Tuning a nanobody against a Nocardia DUF2247 family protein

The starting design was a nanobody that laid all three CDR loops, and a little framework, against a largely helical face of a DUF2247 family protein from Nocardia.

Target sequence: MVEKRQFTMPDSFIEQNARLTPRELHRGYVDGWIDAATVVELCVRNVAPDSDPAGVVESLLLLLSDELDKVPDLVDRLVADDQGVWIFLTLAYVGAHPSKFDSILRAVEMLYADFDYPPKMESFVPFMPPPAGATPGVAGIEQRWDEYLQQERELYLDQRSFPTIQR

Starting nanobody: QVQLQESGGGLVQAGGSLRLSCAASGRISFNITPGWYRQAPGKERELVATIDVDDDTDYADSVRGRFTIARDNAKNTVYLQMNSLNPEDTAVYYCNAQYTSIFSSTKTTYWGQGTQVTVSS

Modelled complex:
């Protein structure tokens, strides 16, 4: 039995905030952030192009015999981060639905643990020291949380608006 | 901080359709809830439609079934599709966006300049 998460997210929220790769879709399902019905809906409507987002596999296939010194760097890029979008989506969900949580600060702390203490959350986790010179208190946490979400939305939605969805 | 620009208003005959757009620019927080309001001459501004972060919609009774609000976050744009228009729909239509601070519950509301919709009989 999969460990119960604080919440799951509906397809409508994910579609408005991210474009998922197939690997990211699989990770979210396996980790329990989306259920099977949501997976099916996202496959139909929230299709990101090819799971090769930087064209790494295509680059490997096109290498000339005198270019094999590029293989180590290209292969290293095949290890795609498939967790980062779920850190972003879950934090975006909590921020968008504050009334669904008894304690927002505790929900953020639980997400920090759920993702094995990712450094990218440290600046807005309540029990972590704030960055040097940062605005103190919950106002500063909200500001840094919002800044994180804006940056990650650019990565997972704005930069992923692929033109292949011409119908 | 957030700028809202409406477009798509104009003159239309009764029974016709219009689609309003509201483009947002500037720094756009995730907990912004967009909506459409209207103000007819001599009347108070009234809510027409809202859409939340899960695409759950709410409508004034006078427009339910005829108007549809939709959102495209990739374009930072909210739409109001208005069908089966009648002269009582004549008003200035305003886009808004409401930000509520997660921790203080302080609300900040941003408004567009408005776009005129005129429905002739």
């Amino acid at each position: 039995m999969v460990e119960k998460r604080q919440f799951t997210m509906p397809d409508s929220f994910i579609e408005q905030n991210a474009r998922l790769t197939p690997r990211e879709l699989h990770r979210g399902y396996v980790d329990g952030w989306i259920d099977a019905a949501t997976v099916v809906e996202l496959c139909v409507r929230n299709v990101a192009p090819d799971s090769d987002p930087a064209g790494v596999v295509e680059s490997l296939l096109l290498l000339l015999s005198d270019e094999l010194d590029k293989v180590p760097d290209l292969v290293d890029r095949l290890v795609a981060d498939d967790q980062g979008v779920w850190i972003f989506l879950t934090l975006a969900y909590v921020g968008a639905h504050p009334s669904k949580f008894d304690s927002i600060l505790r929900a953020v702390e639980m997400l920090y643990a759920d993702f094995d203490y990712p450094p990218k959350m440290e600046s807005f986790v309540p029990f972590m020291p704030p960055p040097a010179g940062a605005t103190p208190g919950v106002a500063g946490i909200e500001q840094r949380w919002d800044e994180y979400l804006q940056q990650e939305r650019e990565l997972y939605l704005d930069q992923r608006s692929f033109p292949t969805i011409q119908r | 901080q957030v700028q809202l620009q409406e477009s798509g208003g104009g003159l239309v005959q009764a029974g016709g359709s219009l689609r309003l757009s509201c483009a947002a620019s500037g720094r756009i927080s995730f907990n912004i809830t967009p909506g459409w309001y209207r103000q007819a001459p001599g009347k108070e501004r009234e809510l027409v439609a809202t859409i939340d972060v899960d695409d759950d919609t709410d409508y004034a009774d006078s427009v339910r079934g005829r108007f549809t609000i939709a959102r495209d976050n990739a374009k930072n744009t909210v739409y109001l599709q208005m069908n089966s228009l009648n002269p009582e729909d004549t008003a200035v239509y305003y886009c808004n966006a409401q930000y509520t601070s997660i921790f203080s519950s302080t609300k900040t509301t941003y408004w567009g300049q408005g776009t005129q919709v005129t429905v002739s009989s």

Every structure and binding effect described here was computed, and none was measured. Residues are numbered sequentially along each chain, not by an antibody scheme.

In CDR1, F30 nestled among the target's N17, F88, A92, L149 and R153. CDR2 and the nearby framework met the target around S12, Q16 and H97. In CDR3, I102 and F103 covered a mostly hydrophobic patch around the target's I104, while Y99 and S101 hydrogen-bonded to its E142. Each mutant was compared with the parent, meaning the best design up to that point.

The first mutant carried two swaps, N31->W in CDR1 and D52->N in CDR2. N31 had only grazed the target's G95 and E142, and D52 had no steady contact. The pair was predicted to boost binding and became the parent. W31 lay against the target's G95, A96, W145, D146 and L149 and hydrogen-bonded to the backbone of A92, though the framework lost its hydrogen bonds to the target's R153. N52 made no steady contact either. The large indole probably filled underused space, but neither swap was tested alone.

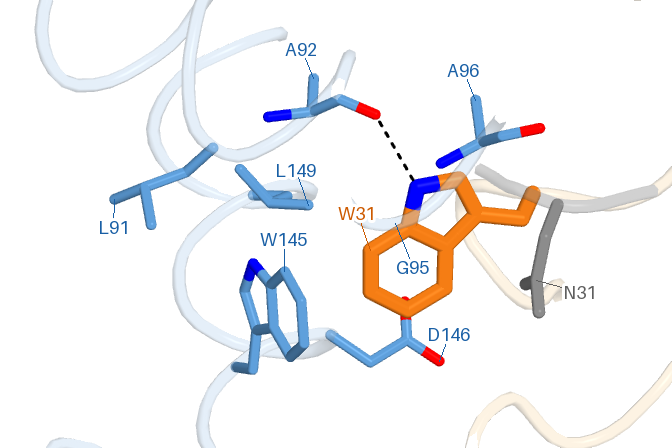
N31->W near target A92, G95, W145 and L149, with the old side chain gray, the new one orange and the target's residues blue. Only one of the repeated predictions is pictured each time, with dashes for its possible hydrogen bonds; the text counts only contacts that most of the models share.

Next came F103->L in CDR3, where the phenylalanine rested on the target's I104, L105, V138, E142 and W145. This mutant was predicted to bind worse. Leucine gained a backbone hydrogen bond to E142 and kept most neighbors, but no longer reached W145. It may have covered the patch less fully than the flat ring.

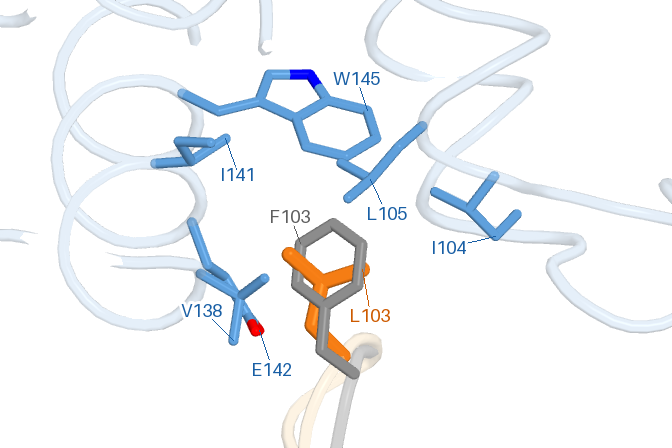
F103->L beside target I104, L105, V138 and W145.

R27->S replaced a CDR1 arginine that, in the parent, formed a salt bridge with the target's E147. The swap was predicted to be harmless, and the parent stayed. Serine found no steady partner, so the bridge probably contributed little, as is common for charge pairs exposed to water.

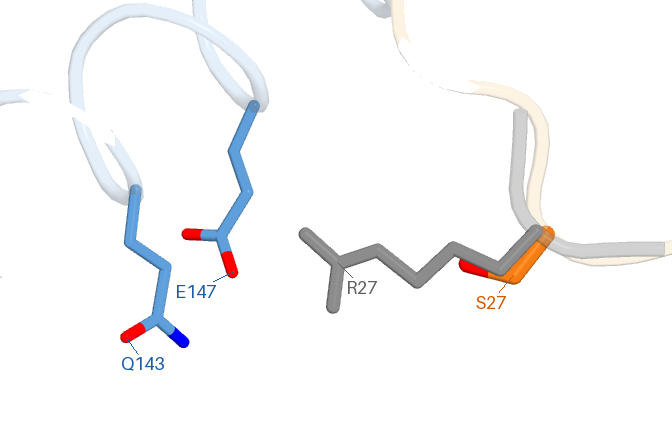
R27->S near target Q143 and E147.

I102->L altered a CDR3 residue that touched the target's G95, I104, E142 and W145 and hydrogen-bonded to E142 through its backbone. Predicted binding was essentially unchanged, and the swap was not kept. Leucine reproduced all those contacts, suggesting that the site accepted either branching pattern.

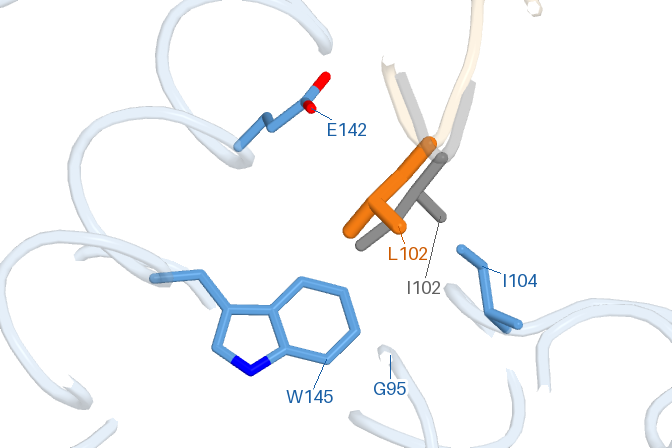
I102->L among target G95, I104, E142 and W145.

Another mutant combined S29->D with I102->G. S29 had hydrogen-bonded to the target's D146, and I102 had sat between its G95 and W145. Together they were predicted to weaken binding greatly, and no reliable pose emerged. Aspartate may have repelled D146, and glycine would have stripped away a packing side chain, but their shares could not be separated.

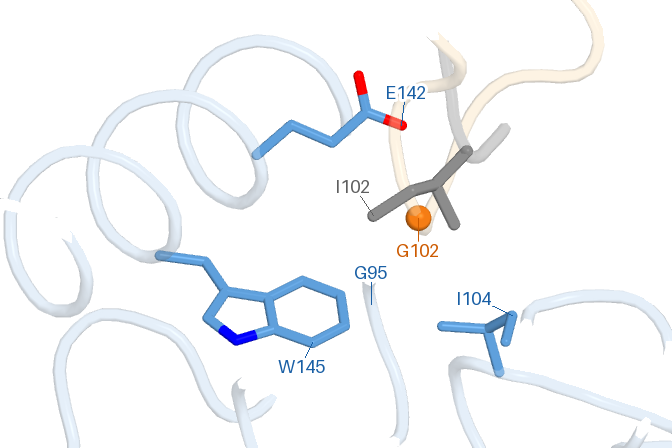
I102->G with target G95, I104, E142 and W145.

V53->I was then paired with I102->V. V53, in CDR2, leaned on the target's A96 and H97, and I102 occupied its site beside W145. The mutant was predicted to bind about as well as the parent, which remained. I53 touched the target's F13 and A96, V102 kept the isoleucine's contacts, and F103 picked up the target's I141. Both positions seemed to tolerate modest changes in aliphatic size.

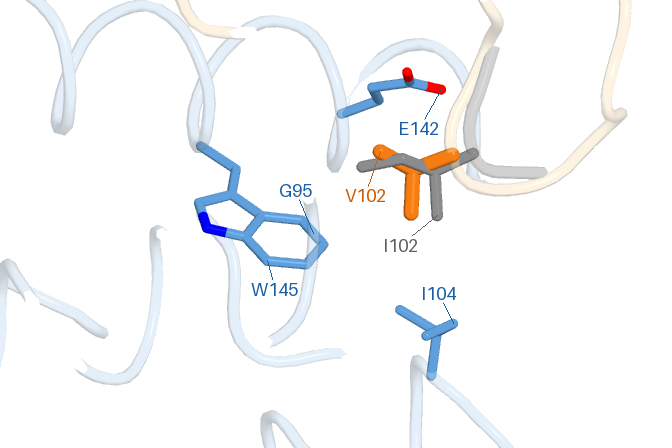
I102->V beside target G95, I104, E142 and W145.

F103->Y added a hydroxyl to the ring lying on the target's I104, L105, V138, E142 and W145. The result was a poorer predicted binder. Tyrosine retained all those neighbors and added a backbone hydrogen bond to E142, so the contacts did not explain the decline. Perhaps a polar tip was costly in such greasy surroundings.

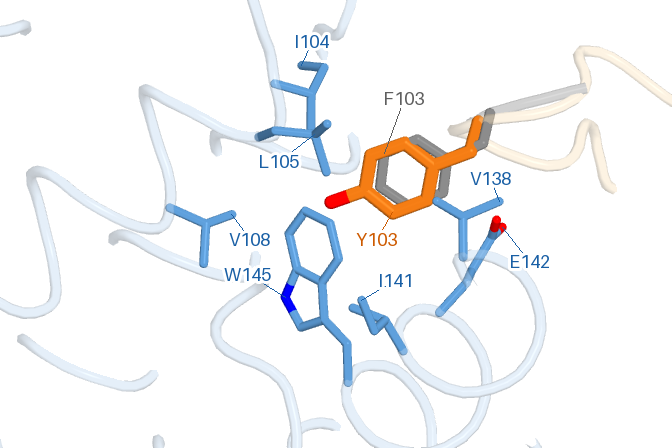
F103->Y near target I104, L105, V108, V138 and W145.

In CDR1, I28->D was combined with the reversal W31->N. The backbone of I28 had hydrogen-bonded to the target's Q150, while W31 had spanned the surface from A92 to W145 and L149. This was predicted to diminish binding sharply, and the complex could not be modelled with confidence. Losing the indole plausibly hurt, but the starting design had docked with N31, so a new negative charge near an acidic surface may also have mattered.

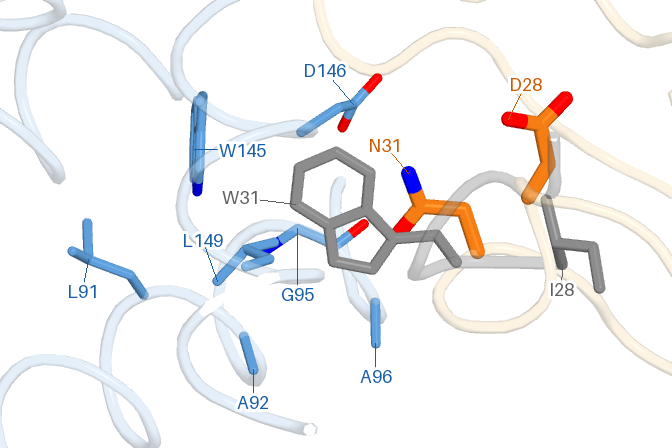
W31->N, made together with I28->D, near target A92, G95, W145 and L149.

S29->R and F103->V changed the serine bonded to the target's D146 and the ring covering its I104, L105 and V138. The combination was predicted to be harmful. R29 formed a salt bridge with D146 and the framework regained its hydrogen bonds to the target's R153, but V103 touched only V138 and E142, and W31 lost its bond to the target's A92. The smaller side chain at 103 was a likely cause, in keeping with the leucine result, though it was not isolated.

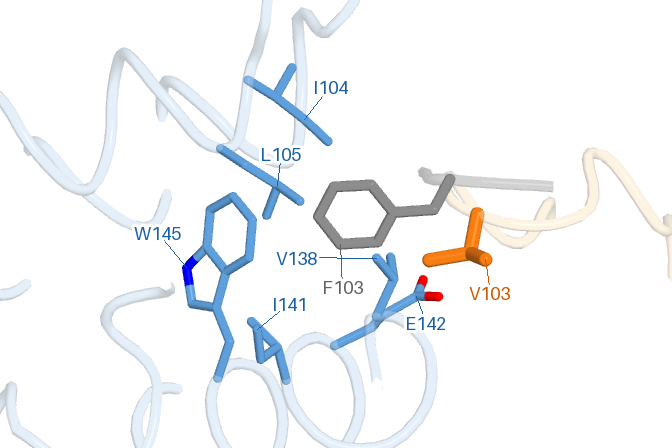
F103->V with target I104, L105, V138 and E142.

D54->E lengthened a CDR2 residue that rested on the target's H97, hydrogen-bonded to it, and made a backbone hydrogen bond to S12. The swap was predicted to be neutral and was set aside. Glutamate held on to H97 but lost the S12 bond, which suggested that this bond was dispensable.

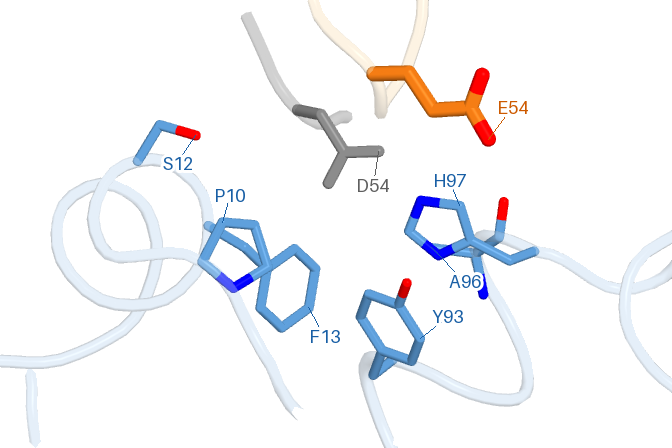
D54->E beside target S12 and H97.

F30->D arrived together with S101->K. F30 had been tucked against the target's F88, A92, L149 and R153, with a backbone hydrogen bond to D146, and S101 had hydrogen-bonded to E142. The mutant was predicted to bind far worse and had no dependable pose. Burying a carboxylate in a largely hydrophobic pocket would be costly, and lysine, despite complementing E142 in charge, may have been too long. Either could have been responsible.

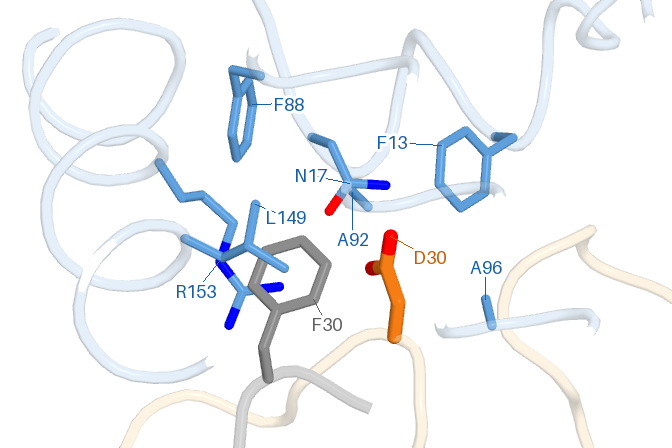
F30->D, laid onto the parent's pose, near target F88, A92, L149 and R153.

D54->F and S101->G replaced two polar residues, the first bonded to the target's S12 and H97, the second to its E142. This was a much poorer predicted binder, again without a credible pose. Both side-chain hydrogen bonds would have gone, and the ring may have crowded H97 while glycine loosened CDR3. The pairing left the cause open.

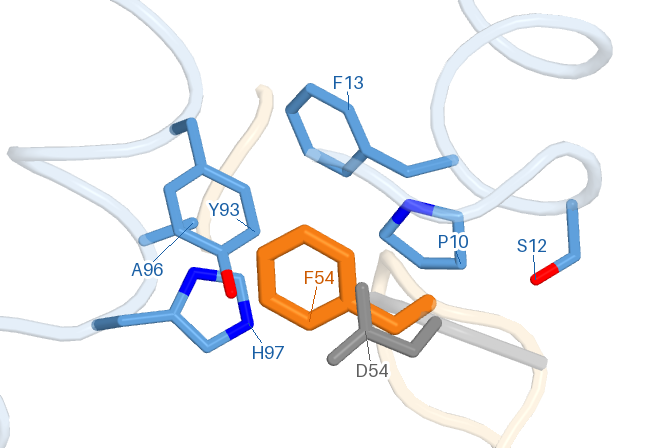
D54->F, laid onto the parent's pose, near target S12, F13 and H97.

F30->M changed only the residue in the pocket lined by the target's F88, A92, L149 and R153. It was predicted to leave binding about the same, so the parent stood. Methionine touched N17, F88, L149 and R153. The framework's hydrogen bonds to R153 returned, while I28 lost its bond to the target's Q150. A large hydrophobic side chain apparently sufficed here, aromatic or not.

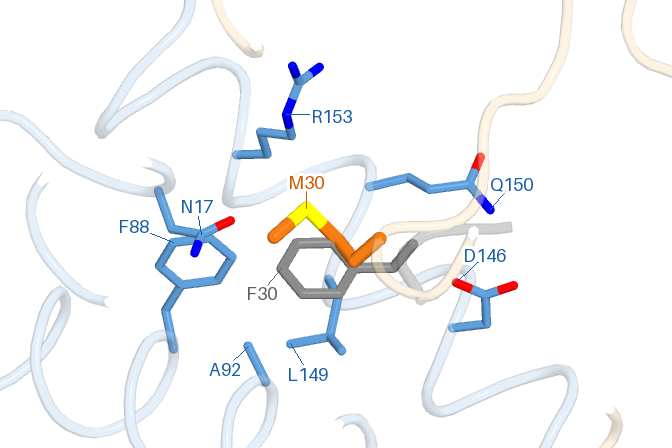
F30->M among target N17, F88, L149 and R153.

S101->D swapped the serine that hydrogen-bonded to the target's E142. It was predicted to weaken binding. The aspartate sat close to E142, so a favorable hydrogen bond had probably given way to repulsion between like charges.

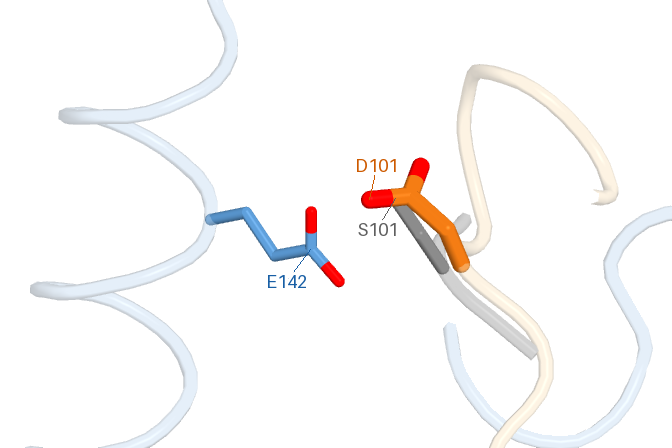
S101->D next to target E142.

I28->F was then tried with I102->L. I28 had reached the target's Q150 through its backbone, and I102 had touched G95, I104, E142 and W145. The pair was predicted to diminish binding. L102 kept those contacts, but CDR1 rearranged: the backbone of F28 bonded to the target's R153, R27 paired with D158, F30 lost its bond to D146, and W31 lost its hold on A92 and A96. Since I102->L alone had been neutral in this parent, the bulky F28 was the likely cause.

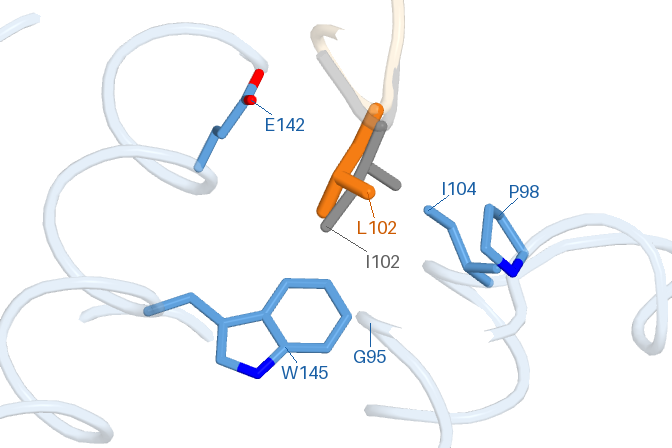
I102->L, made together with I28->F, near target G95, I104, E142 and W145.

S29->P replaced the CDR1 serine that hydrogen-bonded to the target's D146. The swap was predicted to strengthen binding, and this mutant became the parent. Proline only brushed D146 and Q150, and W31 lost its contact with D146, so the contacts offered no explanation. Proline restricts the backbone and may have held the loop in a shape suited to the target.

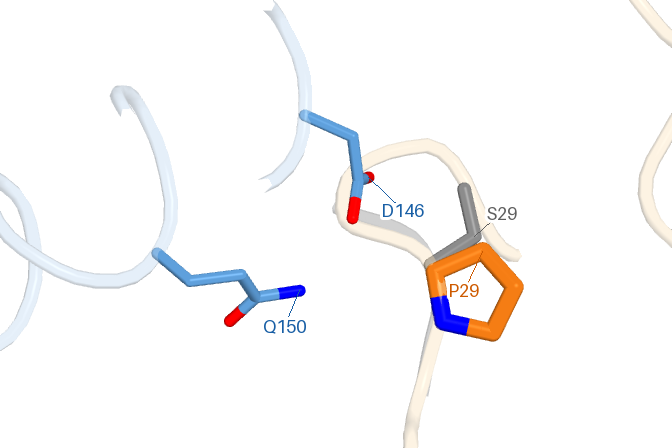
S29->P beside target D146 and Q150.

On that parent, V53->L was combined with I102->L. V53 now touched the target's F13, A96 and H97, and I102 still lay against G95, I104, E142 and W145. The mutant was a better predicted binder, and both swaps were kept. L53 touched only A96, L102 matched the isoleucine's contacts, and F103 lost the target's W145, so the contacts did not account for the gain. The earlier neutrality of I102->L hinted at a role for L53, but that test had used a different parent.

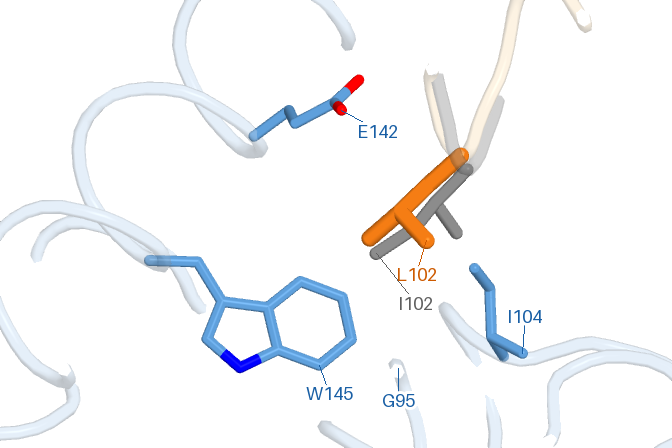
I102->L, made together with V53->L, among target G95, I104, E142 and W145.

That mutant was the best design overall, carrying S29->P, N31->W, D52->N, V53->L and I102->L. It was predicted to bind far better than the starting nanobody, although its interface was modelled with only moderate confidence.

Final nanobody: QVQLQESGGGLVQAGGSLRLSCAASGRIPFWITPGWYRQAPGKERELVATINLDDDTDYADSVRGRFTIARDNAKNTVYLQMNSLNPEDTAVYYCNAQYTSLFSSTKTTYWGQGTQVTVSS

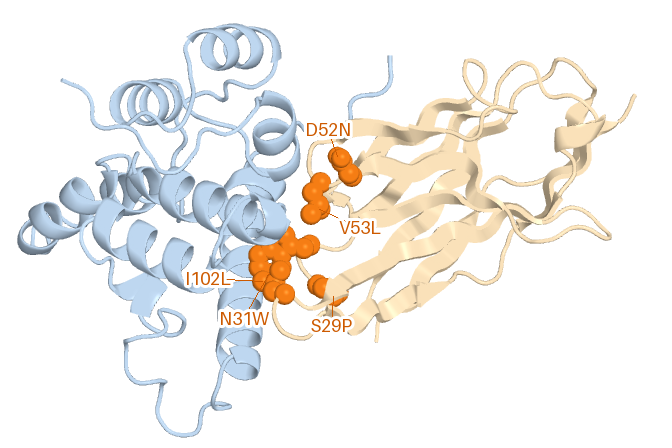
The whole final complex, with the target pale blue, the nanobody pale orange and the side chains that differ from the start as orange spheres.

For this target, the predictions favored hydrophobic anchors in CDR1 and CDR3. Binder position 30 suited phenylalanine or methionine against the target's F88 and L149, and tryptophan at 31, introduced alongside N52, covered the surface between A92 and W145. Position 102 accepted a branched aliphatic side chain, with leucine there and at 53 in the best design. Position 103 was more selective, preferring phenylalanine to leucine, tyrosine and probably valine.

Around those anchors, the predictions favored proline at 29, isoleucine at 28, serine at 101 facing the target's E142, and aspartate or glutamate at 54 facing its H97. The framework and D55 held the target's Q16 but were never varied. The salt bridge from R27 appeared optional. The clearest thing to avoid was a negative charge at 101, followed by an aromatic ring at 28. Aspartate at 28, 29 or 30, glycine at 101 or 102, lysine at 101 and phenylalanine at 54 also deserved caution, although each appeared only in a double mutant predicted to bind far worse.